# A helical minibinder for a Pelobates interleukin-1 receptor-like protein

The target was interleukin-1 receptor type 2-like isoform X2 from Pelobates, or possibly a single domain of it. Its binding site spread over strands, loops and a short helical turn, and mixed aromatic and aliphatic side chains with amides and acidic groups.

Target sequence: MPFISRAPAQPALNKLPAILKPENCTIFTKEGGNFTINCTAESTWRDFNLVYWLANNNFIENEFPDGRVSEGPEKINQTQNVYTVQKSLIFSPTKQEDFNTNFTCVIQDPAGVDVKHIILKKEPAAAKV

Starting binder sequence: NKLKSLKKKLKRFKKFLKFLRKRKRKKGDDDDDDDEEFEAKLKKIKKTFKKLKELVKKMKKKQ

The two are predicted to dock like this:
Amino acid sequence: MPFISRAPAQPALNKLPAILKPENCTIFTKEGGNFTINCTAESTWRDFNLVYWLANNNFIENEFPDGRVSEGPEKINQTQNVYTVQKSLIFSPTKQEDFNTNFTCVIQDPAGVDVKHIILKKEPAAAKV
Amino acid sequence: NKLKSLKKKLKRFKKFLKFLRKRKRKKGDDDDDDDEEFEAKLKKIKKTFKKLKELVKKMKKKQ
């Protein structure tokens, strides 16, 4: 019988969390449309991981008190011994000010922290040739 | 709805801090481990937690 068939109770503290998506720091979108950015992060901790968004280093609720920009529900999947956590940032709709805002996705767990800084840029208008 | 969302975040941070304090207390009962790095992490999370608490208080007053 394999001795390692029992599930481990505690993950190792030296496995750092990581943000996998978005891969790019710049995301192009249109002003005035509904838009969603998905932050996908991984952690070896099933519980006690914190994934959240900031705008200009403030909580989303502080920067957008009317709720035009909000966070979606947390989605968690497990692959092997790794938990993938997805946290949406939802624009309903995008506005001009969003293109001058520094957005940050954060993952924190007992092993450490990772951050991903995101800016929005307007898609170029289609040009007639 | 923003107050409800902020309170949910506060609850998550509080649970996280409670877990970290329990682990620190248990490790501190063993040998002296140099956990200056752990204390720095805990301090950062506590700072974020304080900011969140203050924001919740501010939002309650503006209701």

The binder had 63 residues and met the target with two helices. Each mutant was made from the incumbent, the best design so far, and compared with it, so every substitution belonged to the binder. All structures and effects on binding were calculated, and only experiments could confirm them.

## The Phe59 and Phe48 patches of the target

The first mutant changed serine 5 to glutamine, leucine 6 to glutamine, threonine 48 to serine and leucine 55 to phenylalanine. Ser5 had hydrogen-bonded to target Glu61, and Leu6 had rested against it. Thr48 and Leu55 had both touched target Phe59, with Leu55 also reaching Asn62.

The predicted effect was strongly negative, and the binder could no longer be placed reliably on the target. Lost hydrophobic contact or crowding by the new ring may have contributed, but the substitutions could not be judged separately.

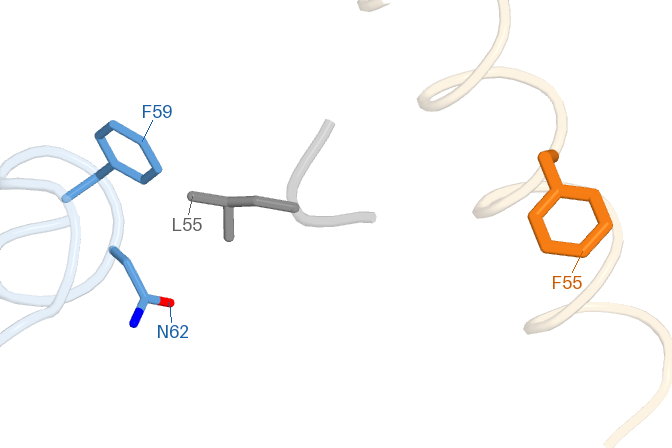
Leucine 55 to phenylalanine, overlaid on the earlier pose near target Phe59 and Asn62, with the old side chain gray, the new one orange and target residues blue. These views use one predicted model apiece and draw its polar contacts as dashes; the discussion ignores those that don't recur across predictions.

The second mutant carried one substitution, lysine 15 to valine. In helix 1, Lys15 had lain against target Phe48.

This had a large negative predicted effect, leaving no dependable model of the complex. Lysine's long methylene chain can cover an aromatic ring, whereas valine is short, branched and less comfortable in a helix. Either difference could have mattered.

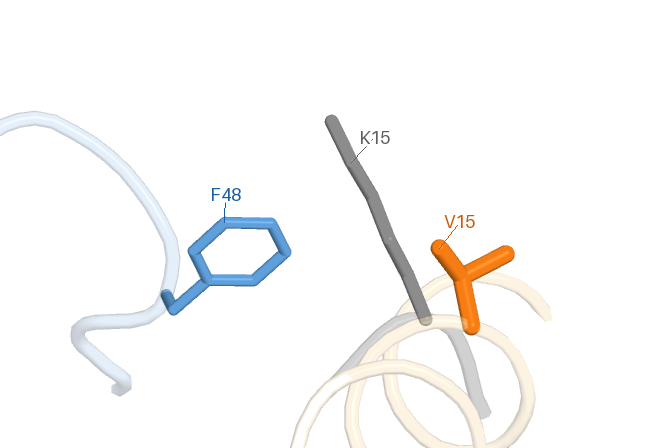
Lysine 15 to valine, overlaid on the earlier pose beside target Phe48.

Next came phenylalanine 16 to glycine. This helix 1 ring had nestled among target Phe48, Leu50, Gln108, Asp109 and Pro110.

The prediction was sharply negative, and the binder's position became uncertain. Glycine probably emptied a central hydrophobic contact and loosened the helix as well.

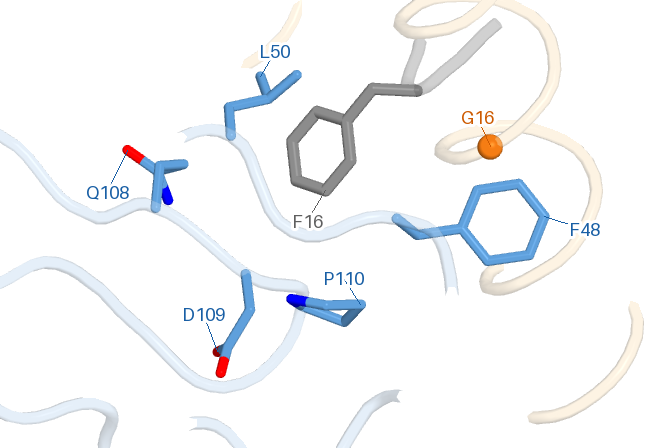
Phenylalanine 16 to glycine, overlaid on the earlier pose among target Phe48, Leu50, Gln108, Asp109 and Pro110.

The fourth mutant combined leucine 6 to phenylalanine, lysine 15 to tyrosine, phenylalanine 16 to arginine and leucine 55 to alanine. On the target, Leu6 had touched Glu61, Lys15 had touched Phe48, Phe16 had bridged Phe48 and Pro110, and Leu55 had met Phe59 and Asn62.

Together they had a strongly negative predicted effect, with no trustworthy placement. Putting a charge in the largely nonpolar seat of Phe16 was a plausible cause, though it was not tested alone.

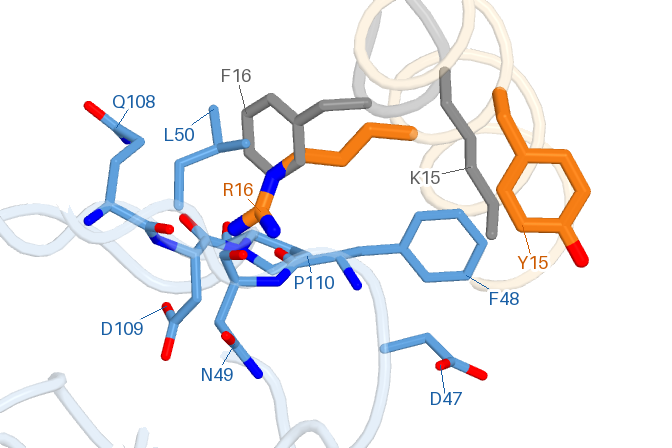
Phenylalanine 16 to arginine and lysine 15 to tyrosine, overlaid on the earlier pose near target Phe48, Leu50 and Pro110.

The fifth mutant changed lysine 2 to arginine, lysine 9 to glycine, lysine 15 to tyrosine and phenylalanine 19 to isoleucine, all in helix 1. Lys2 had touched target Pro65, while Lys9 had lain on target Phe59 and formed salt bridges with Glu61 and Glu71. Lys15 and Phe19 had shared target Phe48, with Phe19 also meeting Trp45 and Pro110.

The predicted effect was negative and large, and no clear binding arrangement emerged. Glycine could not have kept the salt bridges, although the other substitutions may also have hurt.

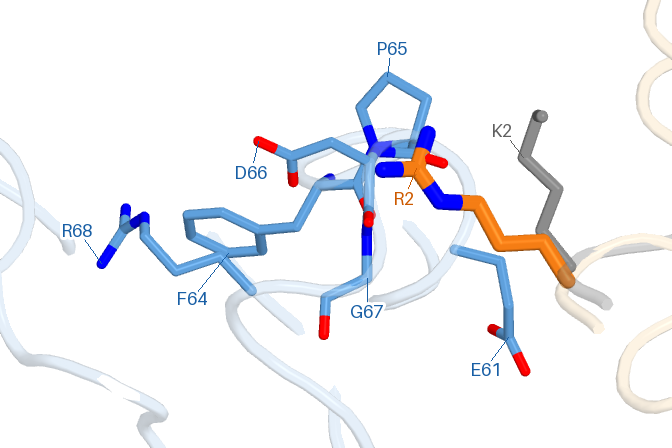
Lysine 2 to arginine, overlaid on the earlier pose near target Glu61, Phe64, Pro65 and Asp66.

The sixth mutant brought serine 5 to asparagine, phenylalanine 19 to leucine, lysine 27 to serine and leucine 52 to isoleucine. Ser5 had bonded to target Glu61, Phe19 had sat against target Trp45, Phe48 and Pro110, and Leu52 had covered target Phe59. Lys27, in the binder's loop, had no lasting partner.

Here the prediction was heavily negative, and the complex could not be modelled with confidence. The interface substitutions largely preserved chemical character, which suggested that shape mattered too. The starting design remained the incumbent.

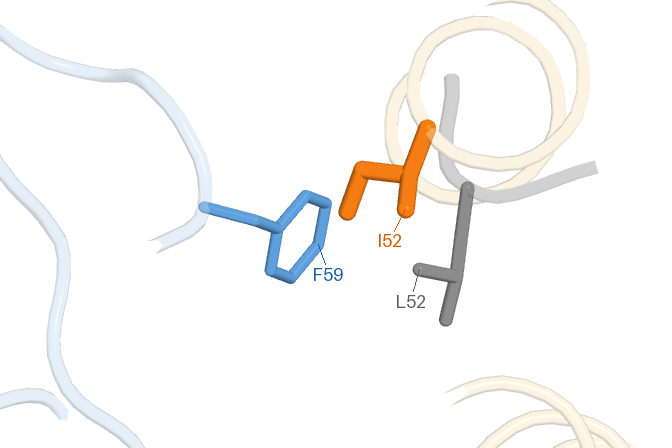
Leucine 52 to isoleucine, overlaid on the earlier pose beside target Phe59.

## Helix 2 and the target's amide side chains

The seventh mutant changed isoleucine 45 to histidine. Ile45 had leaned on Gln108, in a strand of the target.

The predicted effect was positive, and this mutant became the incumbent. His45 still lay against Gln108, while binder Arg12 gained contact with target Leu50 and binder Phe13 with target Gln108. A flat, polar ring probably suited the glutamine better than a branched hydrocarbon did, and may have let helix 1 settle closer.

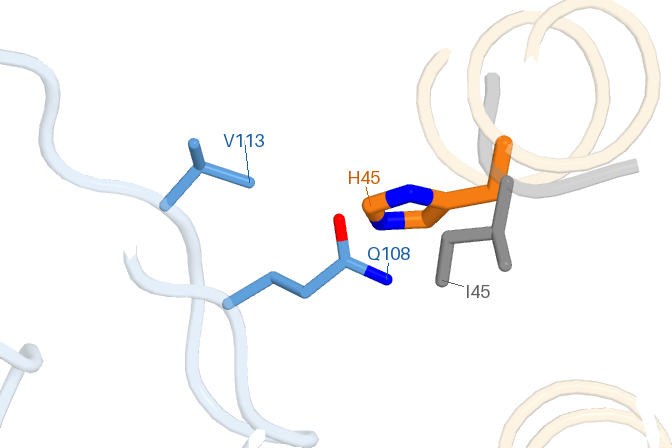
Isoleucine 45 to histidine, near target Gln108 and Val113.

With His45 carried forward, the eighth mutant changed lysine 51 to leucine. In the incumbent, Lys51 had hydrogen-bonded to target Asn58 and to the backbone of Asn57.

The substitution was negative in the prediction. Leu51 made no persistent contact, presumably because it lacked the reach and the hydrogen-bond donor that this polar loop could use.

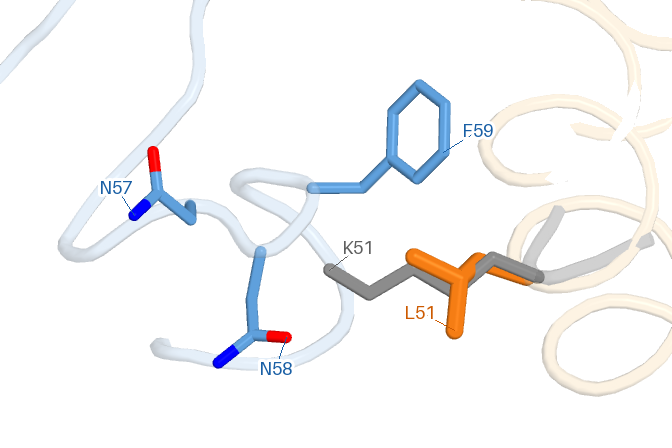
Lysine 51 to leucine, near target Asn57, Asn58 and Phe59.

## The face of helix 1 and the surface around target Asn62

The ninth mutant combined lysine 2 to tyrosine, lysine 9 to arginine, phenylalanine 13 to isoleucine and leucine 52 to valine. Lys2 had bonded to the backbone of target Pro65, and Lys9 had paired with target Glu61 and Glu71. Phe13 had contacted target Leu50, Tyr52 and Gln108, while Leu52, like Lys9, had touched target Phe59.

A large negative effect was predicted, with no reliable docking geometry. Arginine kept the charge at position 9, so the smaller side chains at 13 and 52 were reasonable suspects, but none was isolated.

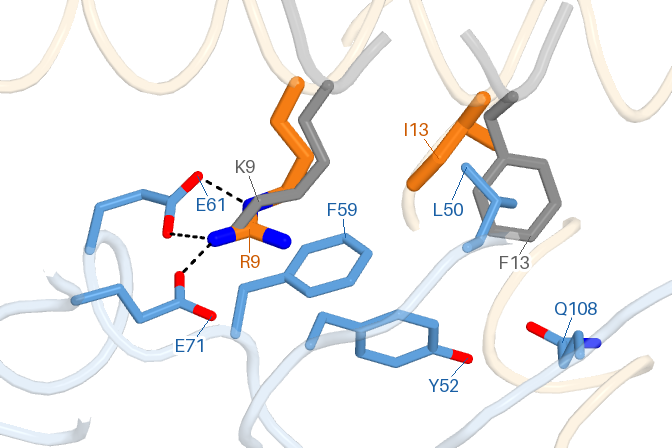
Lysine 9 to arginine and phenylalanine 13 to isoleucine, near target Leu50, Tyr52, Phe59, Glu61 and Glu71.

The tenth mutant changed phenylalanine 19 to tyrosine, leucine 20 to valine, leucine 55 to isoleucine and methionine 59 to histidine. Phe19 had met target Trp45, Phe48 and Pro110, and Leu20 had shared that proline. Leu55 had touched target Glu61 and Asn62, whereas Met59 had no stable contact.

The predicted effect was strongly negative. Tyr19 kept the same partners, but Val20 lost Pro110 and Ile55 retained only Asn62. Binder Lys9 and Phe13 gained packing against target Glu61 and Phe59, respectively, and binder His45 bonded to target Gln108. The shorter reach of valine and isoleucine may have helped outweigh those gains.

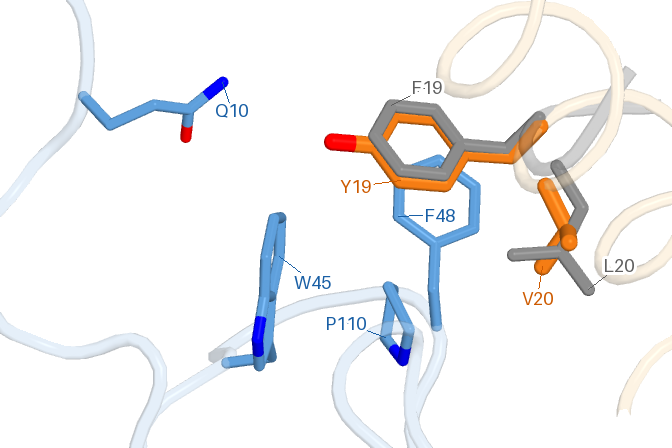
Phenylalanine 19 to tyrosine and leucine 20 to valine, near target Gln10, Trp45, Phe48 and Pro110.

The eleventh mutant carried lysine 2 to glutamine, arginine 12 to glycine, lysine 51 to glutamine and leucine 55 to phenylalanine. Arg12 had formed a salt bridge with target Glu74, bonded to the Asn49 backbone and touched Leu50. The target partners of the others had been Pro65 for Lys2, Asn57 and Asn58 for Lys51, and Glu61 and Asn62 for Leu55.

The prediction came out far on the negative side. Gln2 met target Glu61, Pro65 and Gly67 and bonded to the Phe64 backbone, while Phe55 lay against target Phe59 and Asn62. However, Gly12 only grazed target Leu50, and Gln51 scarcely reached target Phe59. Despite some gains elsewhere, binder Phe16 also lost target Gln108. Removing the polar links at 12 and 51 was a likely cost.

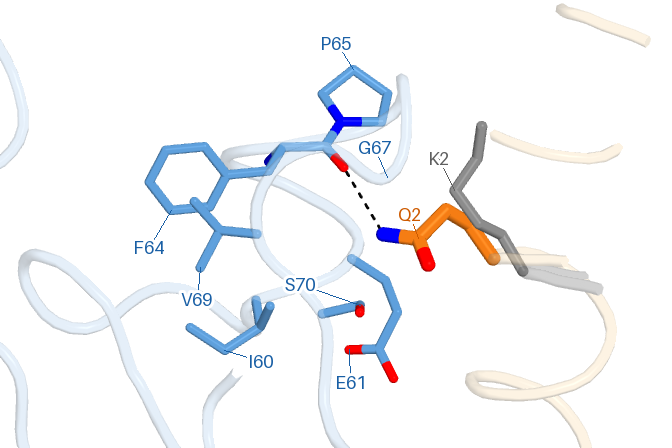
Lysine 2 to glutamine, near target Glu61, Phe64, Pro65 and Gly67.

The twelfth mutant changed only leucine 55 to asparagine, replacing the helix 2 side chain that had rested on target Glu61 and Asn62.

Its predicted effect was negative. Asn55 touched target Phe59 and used its own backbone to bond to Asn62. Binder residues 2, 5 and 6 gained packing, but binder Phe13, Phe16 and Thr48 lost target Tyr52, Leu50 and Phe59, respectively. The binder seemed to have shifted, though these mixed changes did not clearly explain the result.

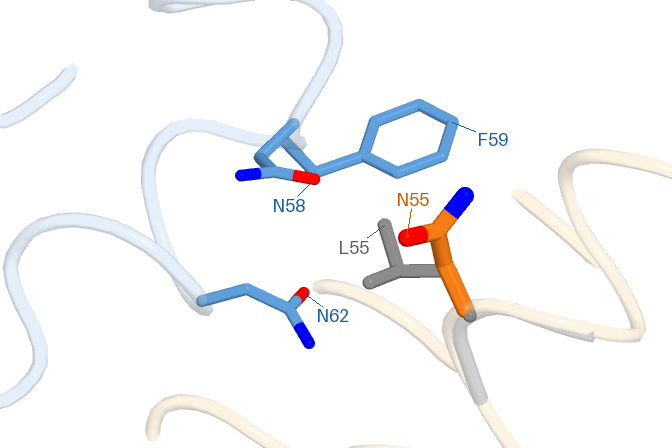
Leucine 55 to asparagine near target Asn58, Phe59 and Asn62, with the old binder overlaid on the new pose.

## The target's Trp45 and Pro110 loops

The thirteenth mutant combined lysine 2 to isoleucine, leucine 6 to phenylalanine, phenylalanine 16 to tyrosine and arginine 23 to phenylalanine. Lys2 had bonded to target Pro65, Leu6 had touched target Glu61, and Phe16 had filled the space between target Phe48, Leu50 and residues 108 to 110. Arg23 had merely brushed target Gln10, Leu13, Trp45 and Pro110.

The effect was predicted to be severely negative, and the binder found no well-defined position. A hydroxyl may have fitted poorly at position 16, but the three new hydrophobic side chains could equally have been responsible.

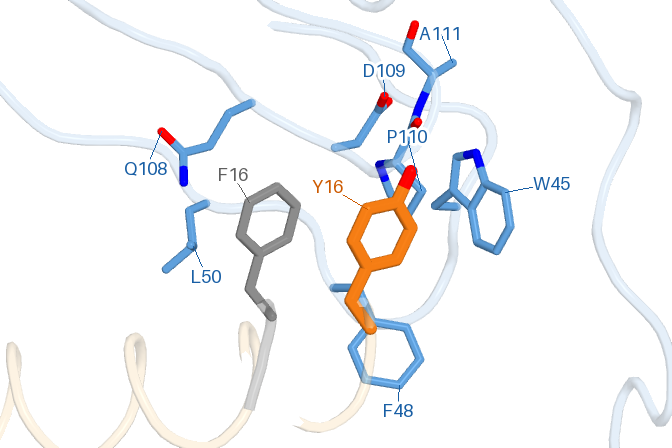
Phenylalanine 16 to tyrosine, overlaid on the earlier pose near target Phe48, Leu50, Gln108 and Pro110.

The fourteenth mutant took phenylalanine 19 to tyrosine on its own. The original ring had contacted target Trp45, Phe48 and Pro110.

A negative predicted effect followed. Tyr19 kept those partners and binder Arg23 gained packing against target Leu13, so the contacts offered no explanation. One possibility was the cost of stripping water from the hydroxyl.

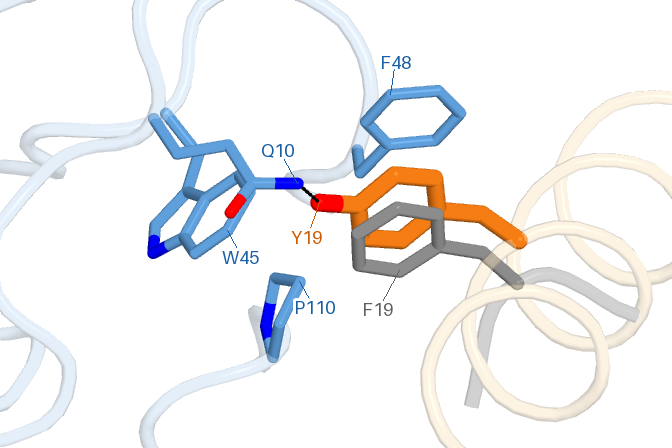
Phenylalanine 19 to tyrosine, near target Gln10, Trp45, Phe48 and Pro110.

## The rim at target Glu61 and Pro65

The fifteenth mutant changed lysine 2 to glutamine, lysine 44 to isoleucine, leucine 55 to asparagine and methionine 59 to leucine. Lys2 had bonded to the backbone of target Pro65, and Leu55 had touched target Glu61 and Asn62. Neither Lys44 nor Met59 had held a consistent contact.

The predicted effect was positive, and all four substitutions joined His45 in the new incumbent. Gln2 bonded to the backbone of target Phe64 and lay against Glu61, Pro65 and Gly67, while Leu59 also reached target Glu61 and Pro65. Asn55 bonded to the backbone of target Phe59 and touched Phe59 and Asn62, whereas Ile44 only skimmed target Gln108 and Val113. Elsewhere in the binder, Ser5, Leu6 and Phe38 gained packing, while Phe13, Phe16 and Phe19 lost some.

Gripping this rim with both helices may have supplied the benefit. No single substitution earned the credit, and because Asn55 alone had been unfavorable, it was either offset by the others or useful only alongside them.

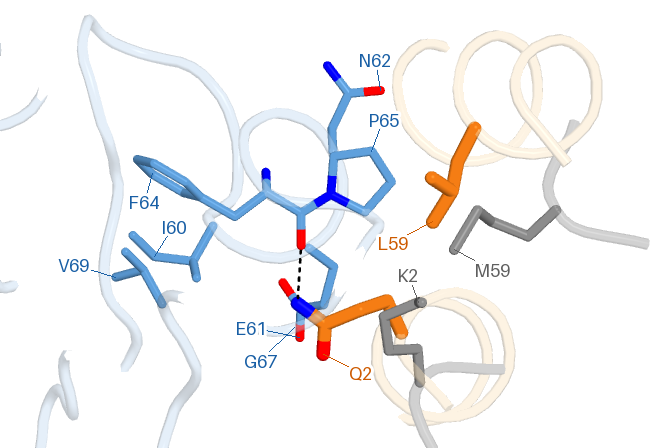
Lysine 2 to glutamine and methionine 59 to leucine, near target Glu61, Phe64, Pro65 and Gly67.

The sixteenth mutant changed glutamine 2 to leucine, leucine 6 to aspartate, phenylalanine 38 to histidine and leucine 59 to lysine. Gln2 and Leu59 had shared target Glu61 and Pro65, with Gln2 also engaging Phe64 and Gly67. Leu6 had touched target Phe59 and Glu61, and Phe38 had met target Leu13.

The prediction was strongly negative and gave no credible arrangement of the complex. Asp6 may have repelled target Glu61, and the other substitutions may have disrupted hydrogen bonding or nonpolar packing.

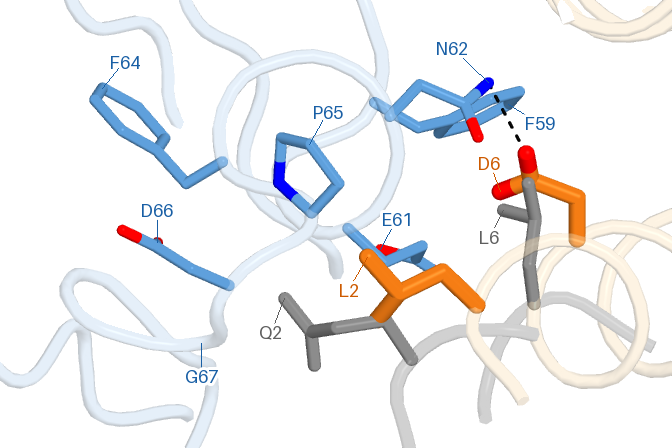
Glutamine 2 to leucine and leucine 6 to aspartate, near target Phe59, Glu61, Phe64 and Pro65.

## The interface as a whole

The best design was the fifteenth mutant, whose confidently modelled interface was predicted to be far better than that of the starting binder. It differed from the start at Gln2, Ile44, His45, Asn55 and Leu59.

Final binder sequence: NQLKSLKKKLKRFKKFLKFLRKRKRKKGDDDDDDDEEFEAKLKIHKKTFKKLKENVKKLKKKQ

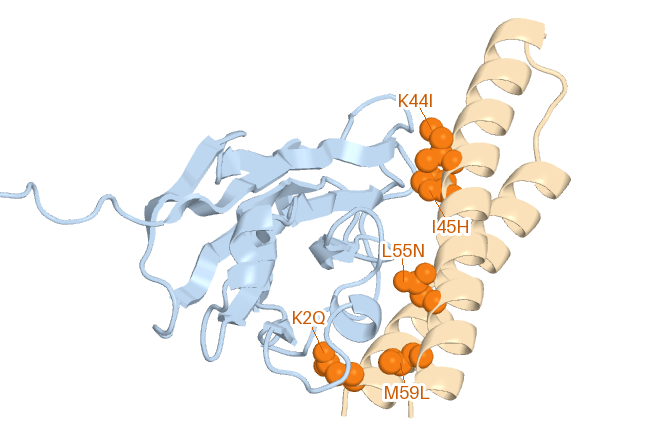
The whole final complex, with the target pale blue, the binder pale orange and side chains that differ from the start as orange spheres.

On helix 1, the predictions favored phenylalanines at 16 and 19, facing the target patch of Trp45, Phe48 and Pro110. Phe13 and Leu20 added hydrophobic contact, while the long, basic Lys9 and Arg12 paired with target Glu61, Glu71 and Glu74, although these four were only ever changed in groups. Lysine was preferred at 15, even though it had no steady contact in the final model.

On helix 2, they favored histidine at 45, which in the final model hydrogen-bonded to target Gln108 and the backbone of Asp109 and Pro110, and a long donor at 51 for the backbone of target Asn57. Binder Leu6 and Leu52 covered target Phe59, and Gln2, Asn55 and Leu59 were favored as a set along the neighboring rim.

The clearest things to avoid, by these predictions, were glycine at 16, valine at 15, tyrosine at 19, leucine at 51 and asparagine at 55 without its companion substitutions. Less directly, they argued against removing the salt bridges, shrinking the hydrophobic side chains or placing an acid beside target Glu61.